Single-residue changes in a nanobody designed against Replication factor A protein 3

Target, Replication factor A protein 3 from Ustilaginomycotina: MEATPMINSSMLPSFRGKTVRVVGKVEKVVDTLLLLQTSDLGVIEVHLSLDTVVSANTYIEVIGKVSDSGDQLREFTTVQFGESLDLNLVEQAVQVSAKYPEIFSAGGEGES

Starting nanobody: EVQLVESGGGLVKPGGSLRLSCAASGFTISSALSFWFRQAPGKEREFVSAITKEGTLFYADSVKGRFTISRDNAKNSLYLQMNSLRAEDTAVYYCVTNLTTPYSTTHYWGQGTLVTVSS

Co-folded model of the target and the binder:
């Protein structure tokens, strides 16, 4: 089991080639291309797996790999949160996770 | 230095048409995911349409078949052709783009242009 950081749209370029978690609201899907409004209220492109189904105006967490260009996410797994979620609270969690990675990643191990 | 300036809004009767323009400066419009959002008085902003760097088009269900998003790379501009306008299309329309640098992604918003659909 590996810790997977929760990030927002502004952080995406810093995680090129890495697996991340992004929580957001589904704006629209065309085929397998998803527009996701993230916790910092940006919008990113997500390339969904063929078997992933999401609905507009629902909230999801996408676990996936950041593209080499740093502006897209290739989805491995999606978690559904339903039709209501406070993205501001999600953004607070993103900021806390970025500030205290040892606590969130290792449960206190590997302190810096 | 990055700017998005909308124009083309105005008063139009139901069934009419308007074309919104968004002039980009400080970056190349074709290098970014670009959107139109709108916000009616007293309501939350609403997704209208988007165009990806690769040219994939997105439309909200409420506007599909009536609105067309397009991009003119030579003029560095984004457009929204709005046909068959209805009273519920009344809103301030915003041009929005994300711009990804090596270090961060930033979403830029224009000032908005008012579209009023009324008899």
């Amino acid at each position: 089991m590996e810790a997977t950081p929760m990030i927002n749209s502004s952080m995406l370029p810093s995680f090129r080639g890495k697996t991340v978690r992004v929580v957001g609201k589904v704006e629209k899907v065309v085929d397998t291309l998803l527009l996701l409004q993230t916790s910092d209220l940006g919008v990113i492109e997500v390339h969904l797996s063929l078997d992933t189904v999401v609905s507009a105006n629902t909230y999801i967490e996408v676990i996936g790999k950041v593209s080499d260009s740093g502006d897209q996410l290739r989805e491995f797994t999606t978690v559904q949160f339903g039709e209501s979620l406070d993205l501001n609270l999600v953004e607070q969690a993103v900021q806390v996770s970025a500030k205290y990675p040892e606590i969130f990643s290792a449960g206190g191990e590997g302190e810096s | 230095e990055v700017q998005l300036v909308e124009s083309g809004g105005g008063l139009v009767k139901p069934g009419g048409s308007l074309r919104l323009s968004c002039a980009a400066s400080g970056f190349t419009i074709s290098s970014a995911l670009s959107f139109w959002f709108r916000q009616a008085p007293g309501k939350e902003r609403e997704f209208v349409s988007a165009i990806t760097k690769e040219g994939t088009l997105f439309y909200a269900d409420s506007v599909k078949g009536r609105f067309t998003i397009s991009r003119d790379n030579a003029k560095n501009s984004l457009y929204l052709q709005m046909n068959s306008l209805r009273a519920e299309d009344t809103a301030v329309y915003y041009c929005v783009t994300n711009l990804t640098t090596p270090y961060s992604t930033t979403h830029y918003w224009g000032q908005g242009t008012l579209v009023t659909v009324s008899s």

The site spanned a largely hydrophobic strand surface (target Val30, Leu33, Leu35 and Val43) with charged Lys28 and Glu45, a helical stretch around Pro13, and loop residues including Arg16 and Asp71. The binder's CDR1, CDR2 and framework mainly faced the strands, while CDR3 also reached the helix. Residues are numbered sequentially along each chain, not by an antibody scheme. All structures and binding effects described here were computed, and none was measured.

The first variant changed binder phenylalanine 58 to serine, and predicted affinity fell sharply. In the parent, the best design so far, this CDR2 ring lay against target Lys28, Val30, Leu33 and Leu35. The variant could not be placed reliably on the target, plausibly because a small polar side chain left that patch uncovered.

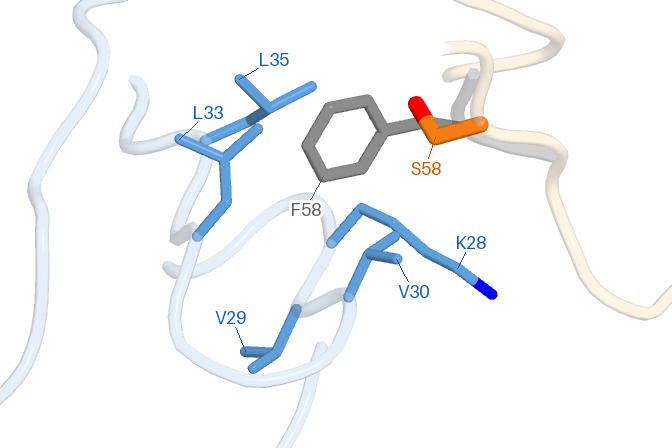
Phenylalanine 58 (gray) to serine (orange), with target Lys28, Val30, Leu33 and Leu35 in blue. Each close-up shows one of several predicted models, with close polar atoms joined by dashes; the discussion ignores those that don't recur across predictions.

Changing binder lysine 53 to tyrosine, also in CDR2, gave a large predicted loss. Lys53 had formed a salt bridge with target Asp71, which a neutral ring cannot reproduce. No dependable model of the new complex emerged.

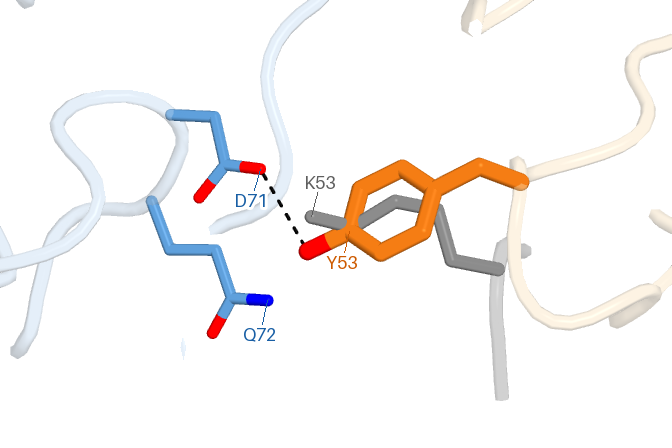
Lysine 53 to tyrosine, with target Asp71 and Gln72.

The change of binder phenylalanine 58 to glutamate was expected to reduce affinity greatly. The binding geometry was uncertain, but a carboxylate probably suited the hydrophobic patch poorly, even with target Lys28 nearby.

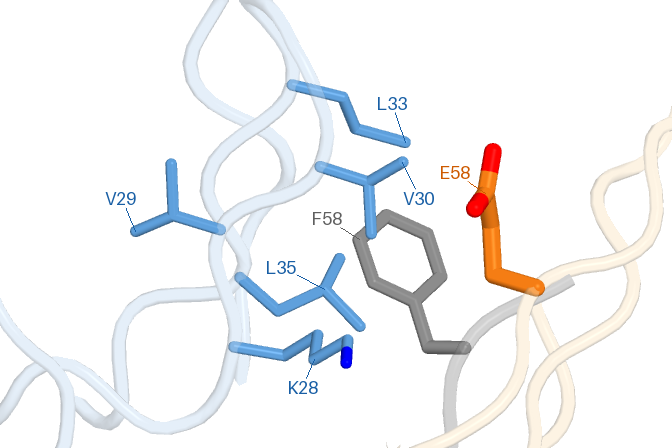
Phenylalanine 58 to glutamate, with target Lys28, Val30, Leu33 and Leu35.

In CDR1, changing leucine 33 to valine caused a steep decrease in predicted affinity. The binder's leucine had rested against target Leu35. The shorter, beta-branched valine may have failed to reach it, although the modelled complex was too uncertain to show this.

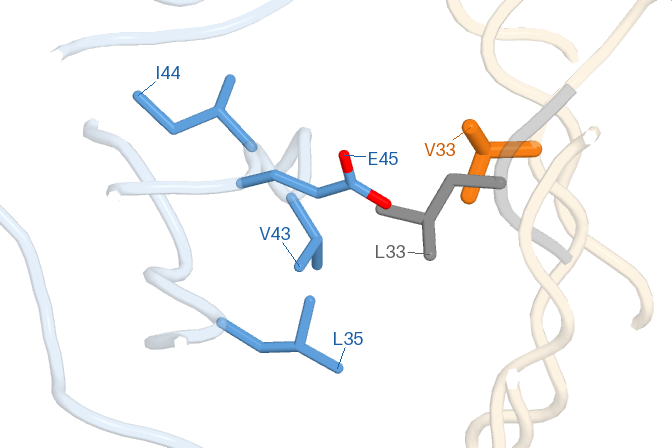
Binder leucine 33 to valine, with target Leu35, Val43, Ile44 and Glu45.

Changing binder phenylalanine 58 to tyrosine lowered predicted affinity substantially. No reliable placement was found, although the ring was retained. The added hydroxyl may have been hard to accommodate among the target's nonpolar side chains.

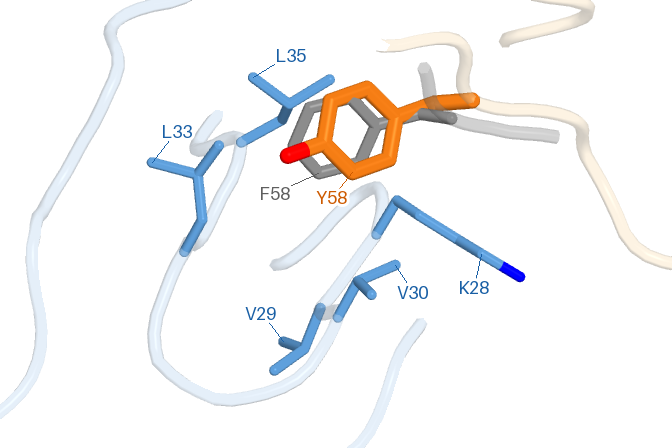
Phenylalanine 58 to tyrosine, with target Lys28, Val30, Leu33 and Leu35.

With the change of threonine 105 to isoleucine in CDR3, predicted affinity rose. Thr105 had touched target Pro13 and made a backbone-to-backbone hydrogen bond with target Ser10. Isoleucine kept both and also reached target Leu12 and Asp71, suggesting that a larger nonpolar side chain better filled the space between helix and loop. Elsewhere, binder Leu33 gained contact with target Ile44 and binder Phe47 with target Glu27, while binder His107 no longer lay against target Val43. This variant became the parent.

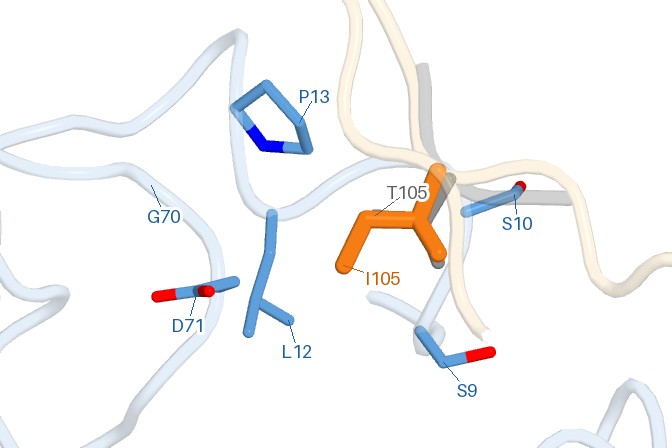
Threonine 105 to isoleucine, with target Ser10, Leu12, Pro13 and Asp71.

On this parent, changing binder phenylalanine 58 to methionine decreased predicted affinity. Methionine met the same target residues as the ring, and Val29 as well, but a flexible chain may have fitted them less snugly. Among other shifts, hydrogen bonds were lost between binder Asn98 and target Val43, and between the binder's Thr101 backbone and target Arg16.

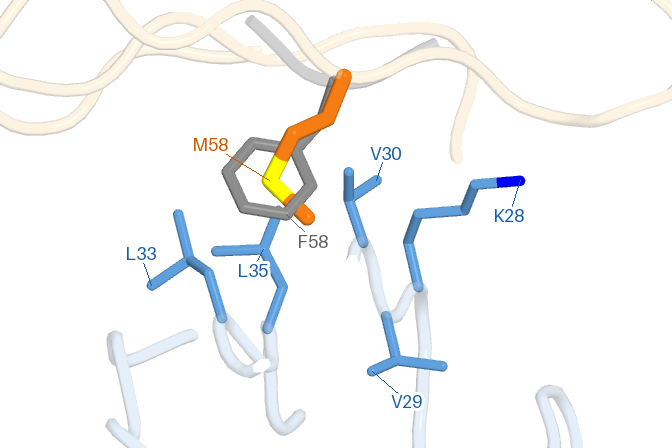
Phenylalanine 58 to methionine, with target Lys28, Val29, Val30, Leu33 and Leu35.

Changing asparagine 98 to arginine in CDR3 produced a large predicted loss. Arginine preserved the hydrogen bond to the backbone of target Val43 and added a salt bridge with target Glu45. However, binder Leu33 parted from target Leu35 and Ile44, and binder Glu54 lost a hydrogen bond to target Gln72. Accommodating the long side chain apparently cost more than the new charge pair returned.

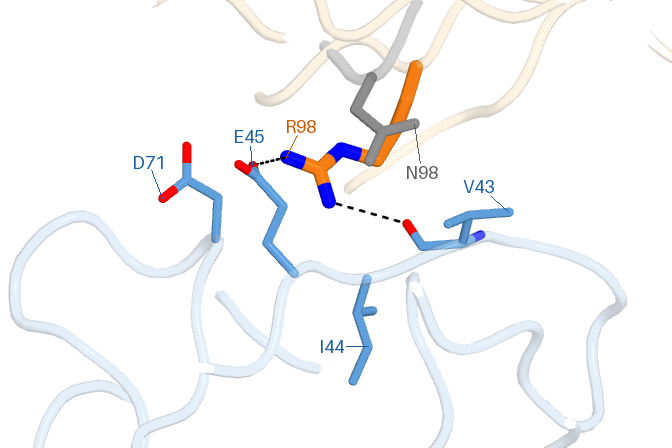
Asparagine 98 to arginine, with target Val43, Ile44, Glu45 and Asp71.

The change of binder lysine 53 to tyrosine, now on the Ile105 parent, was expected to reduce affinity severely. The salt bridge with target Asp71 gave way to a glancing contact with target Gln72. Hydrogen bonds from binder Glu54 to target Gln72 and from the binder's Thr101 backbone to target Arg16 also disappeared. The result suggested that the positive charge mattered here.

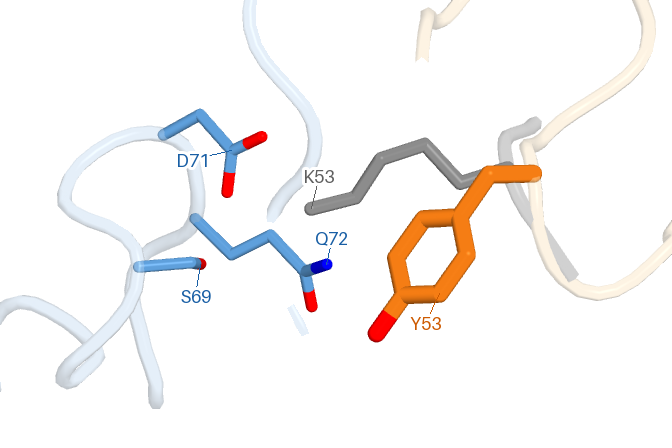
Lysine 53 to tyrosine, with target Ser69, Asp71 and Gln72.

Changing serine 104 to glutamate in CDR3 gave a predicted gain. The parent's serine only grazed target Ser10 and Pro13, and glutamate did the same, so the contacts did not explain the improvement. Glu104 was carried forward with Ile105 in the new parent.

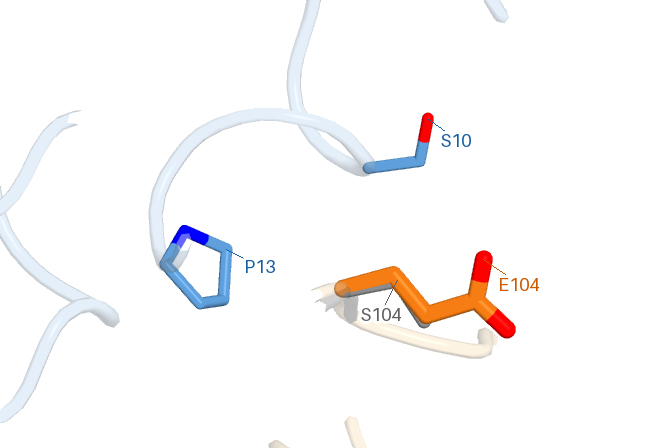
Serine 104 to glutamate, with target Ser10 and Pro13.

When binder phenylalanine 58 was changed to tyrosine on this parent, predicted affinity fell steeply. Tyrosine stayed against target Val30 and Leu35 but lost Lys28 and Leu33. Binder Thr56, Thr100 and Ile105 also lost contact with target Leu33, Pro13 and Leu12, respectively, although binder Phe37 gained contact with target Val43. The hydroxyl seemed to shift how the whole nanobody sat.

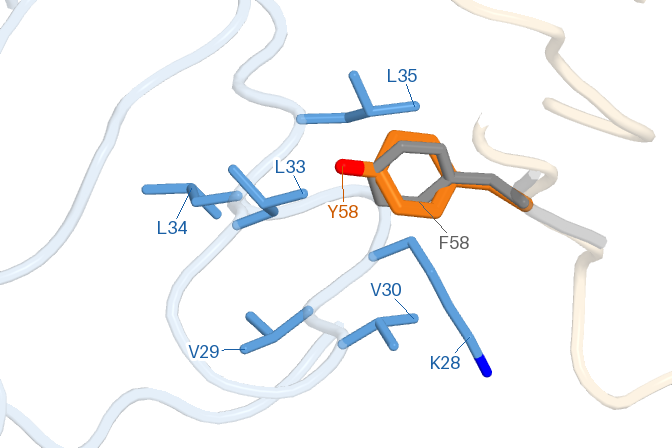
Phenylalanine 58 to tyrosine, with target Lys28, Val30, Leu33, Leu34 and Leu35.

Changing binder glutamate 104 to phenylalanine left predicted affinity about the same, and the parent was kept. Both side chains merely brushed target Ser10 and Pro13. That such different residues performed alike argued against negative charge as the specific source of the earlier gain.

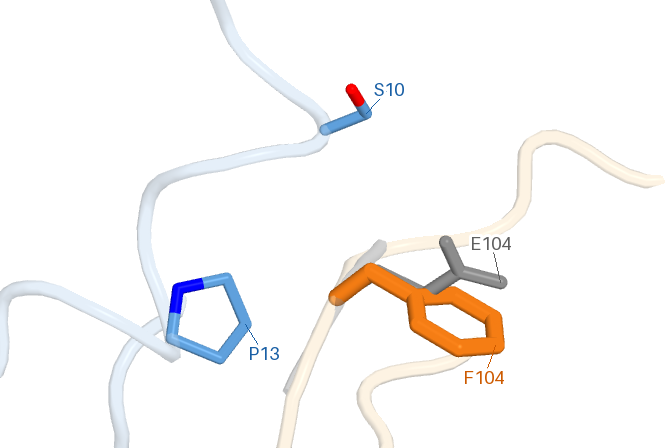
Glutamate 104 to phenylalanine, with target Ser10 and Pro13.

In CDR3, changing tyrosine 103 to aspartate made little difference to predicted affinity and was not adopted. Either residue used its backbone to hydrogen-bond with target Ser14, so the aromatic ring appeared dispensable.

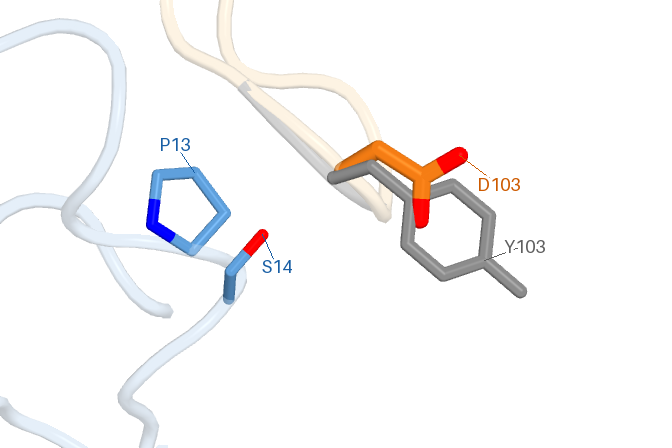
Tyrosine 103 to aspartate, with target Pro13 and Ser14.

Changing binder tyrosine 103 to proline brought a large decrease in predicted affinity. The backbone bond to target Ser14 survived, and binder Phe37 gained contact with target Val43. However, binder Thr100 came away from target Pro13 and Asp71, and binder Pro102 lost its backbone hydrogen bond to target Arg16. Since aspartate was tolerated, proline's restricted backbone had probably reshaped the loop.

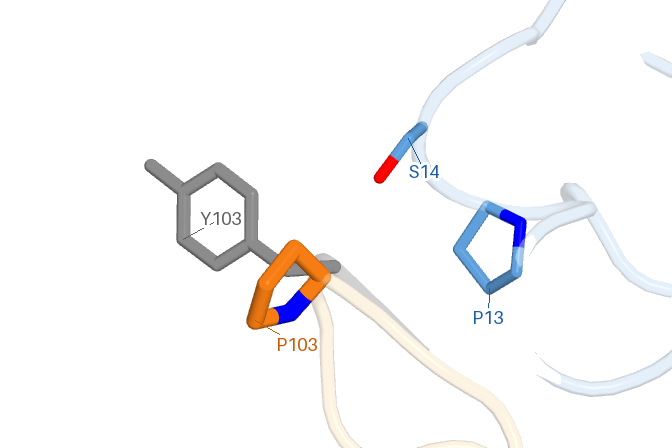
Tyrosine 103 to proline, with target Pro13 and Ser14.

The change of threonine 100 to arginine in CDR3 was expected to reduce affinity markedly. Threonine had nestled against target Pro13 and Asp71. Arginine kept the Asp71 contact and hydrogen-bonded to the backbone of target Ser69, but left Pro13 and brought its positive charge close to target Arg16. Binder Leu33 also lost contact with target Ile44. Repulsion and poorer packing were the likely costs.

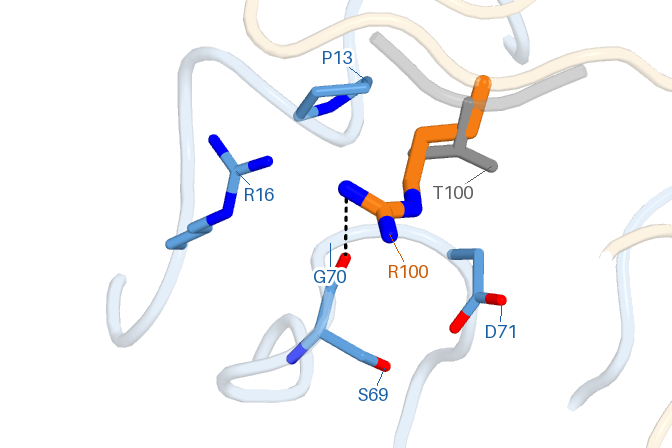
Threonine 100 to arginine, with target Pro13, Arg16, Ser69 and Asp71.

After the change of proline 102 to valine in CDR3, predicted affinity held roughly steady, and the parent was retained. The hydrogen bond to target Arg16 persisted, as it came from the binder's backbone and apparently did not need the proline ring.

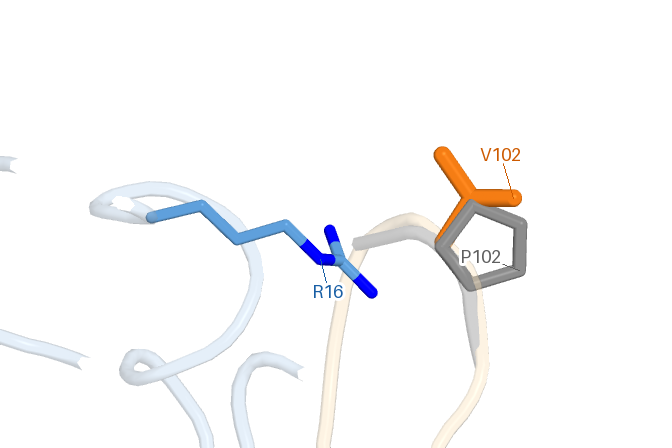
Proline 102 to valine, with target Arg16.

Changing tyrosine 59 to phenylalanine in CDR2 was predicted to be essentially neutral and was not carried forward. In both parent and variant this residue made only marginal contact with target Lys28, so the hydroxyl probably contributed little.

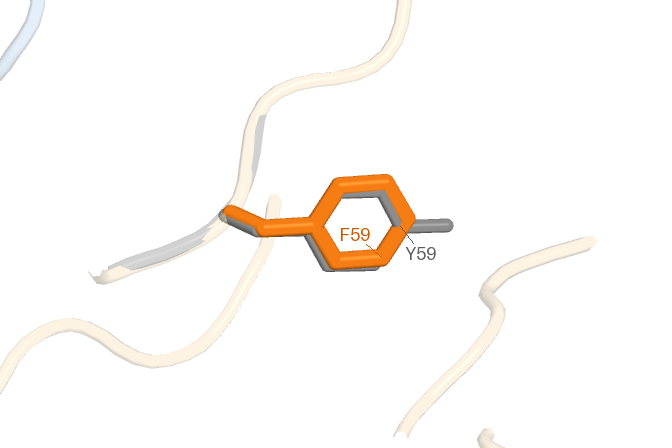
Tyrosine 59 to phenylalanine, with no target residue near enough to be drawn.

The best design overall combined threonine 105 to isoleucine with serine 104 to glutamate. Its interface was modelled with confidence, and its predicted affinity was far above that of the starting nanobody.

Final nanobody: EVQLVESGGGLVKPGGSLRLSCAASGFTISSALSFWFRQAPGKEREFVSAITKEGTLFYADSVKGRFTISRDNAKNSLYLQMNSLRAEDTAVYYCVTNLTTPYEITHYWGQGTLVTVSS

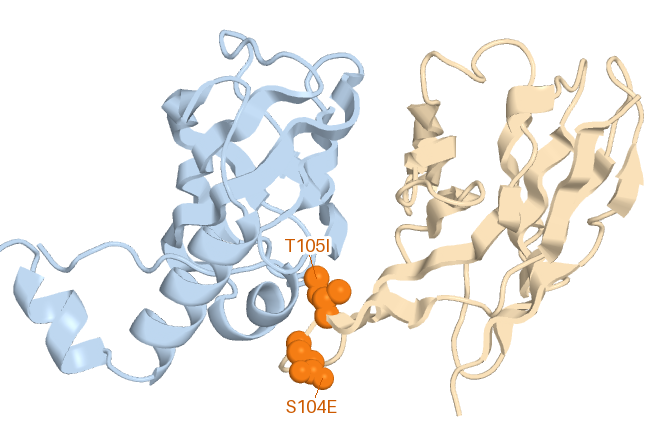
The final complex, with the target in pale blue, the binder in pale orange, and the side chains of binder Glu104 and Ile105 as orange spheres.

Taken together, the predictions favored well-fitted hydrophobic side chains on the target's strands. Binder position 58 preferred phenylalanine to serine, glutamate, tyrosine or methionine, and binder position 33 preferred leucine to the shorter valine. They also favored a positive lysine at 53 opposite target Asp71, nonpolar isoleucine at 105 against target Leu12 and Pro13, and compact asparagine and threonine at 98 and 100. Glutamate or phenylalanine served at 104, for reasons the contacts left unclear, while 102 and 103 bonded through their backbones and, like 59, allowed some variation. The predictions argued against replacing Phe58, exchanging Lys53 for a neutral ring, placing proline at 103, or introducing arginine at 98 or 100, where new polar contacts came at the expense of existing packing.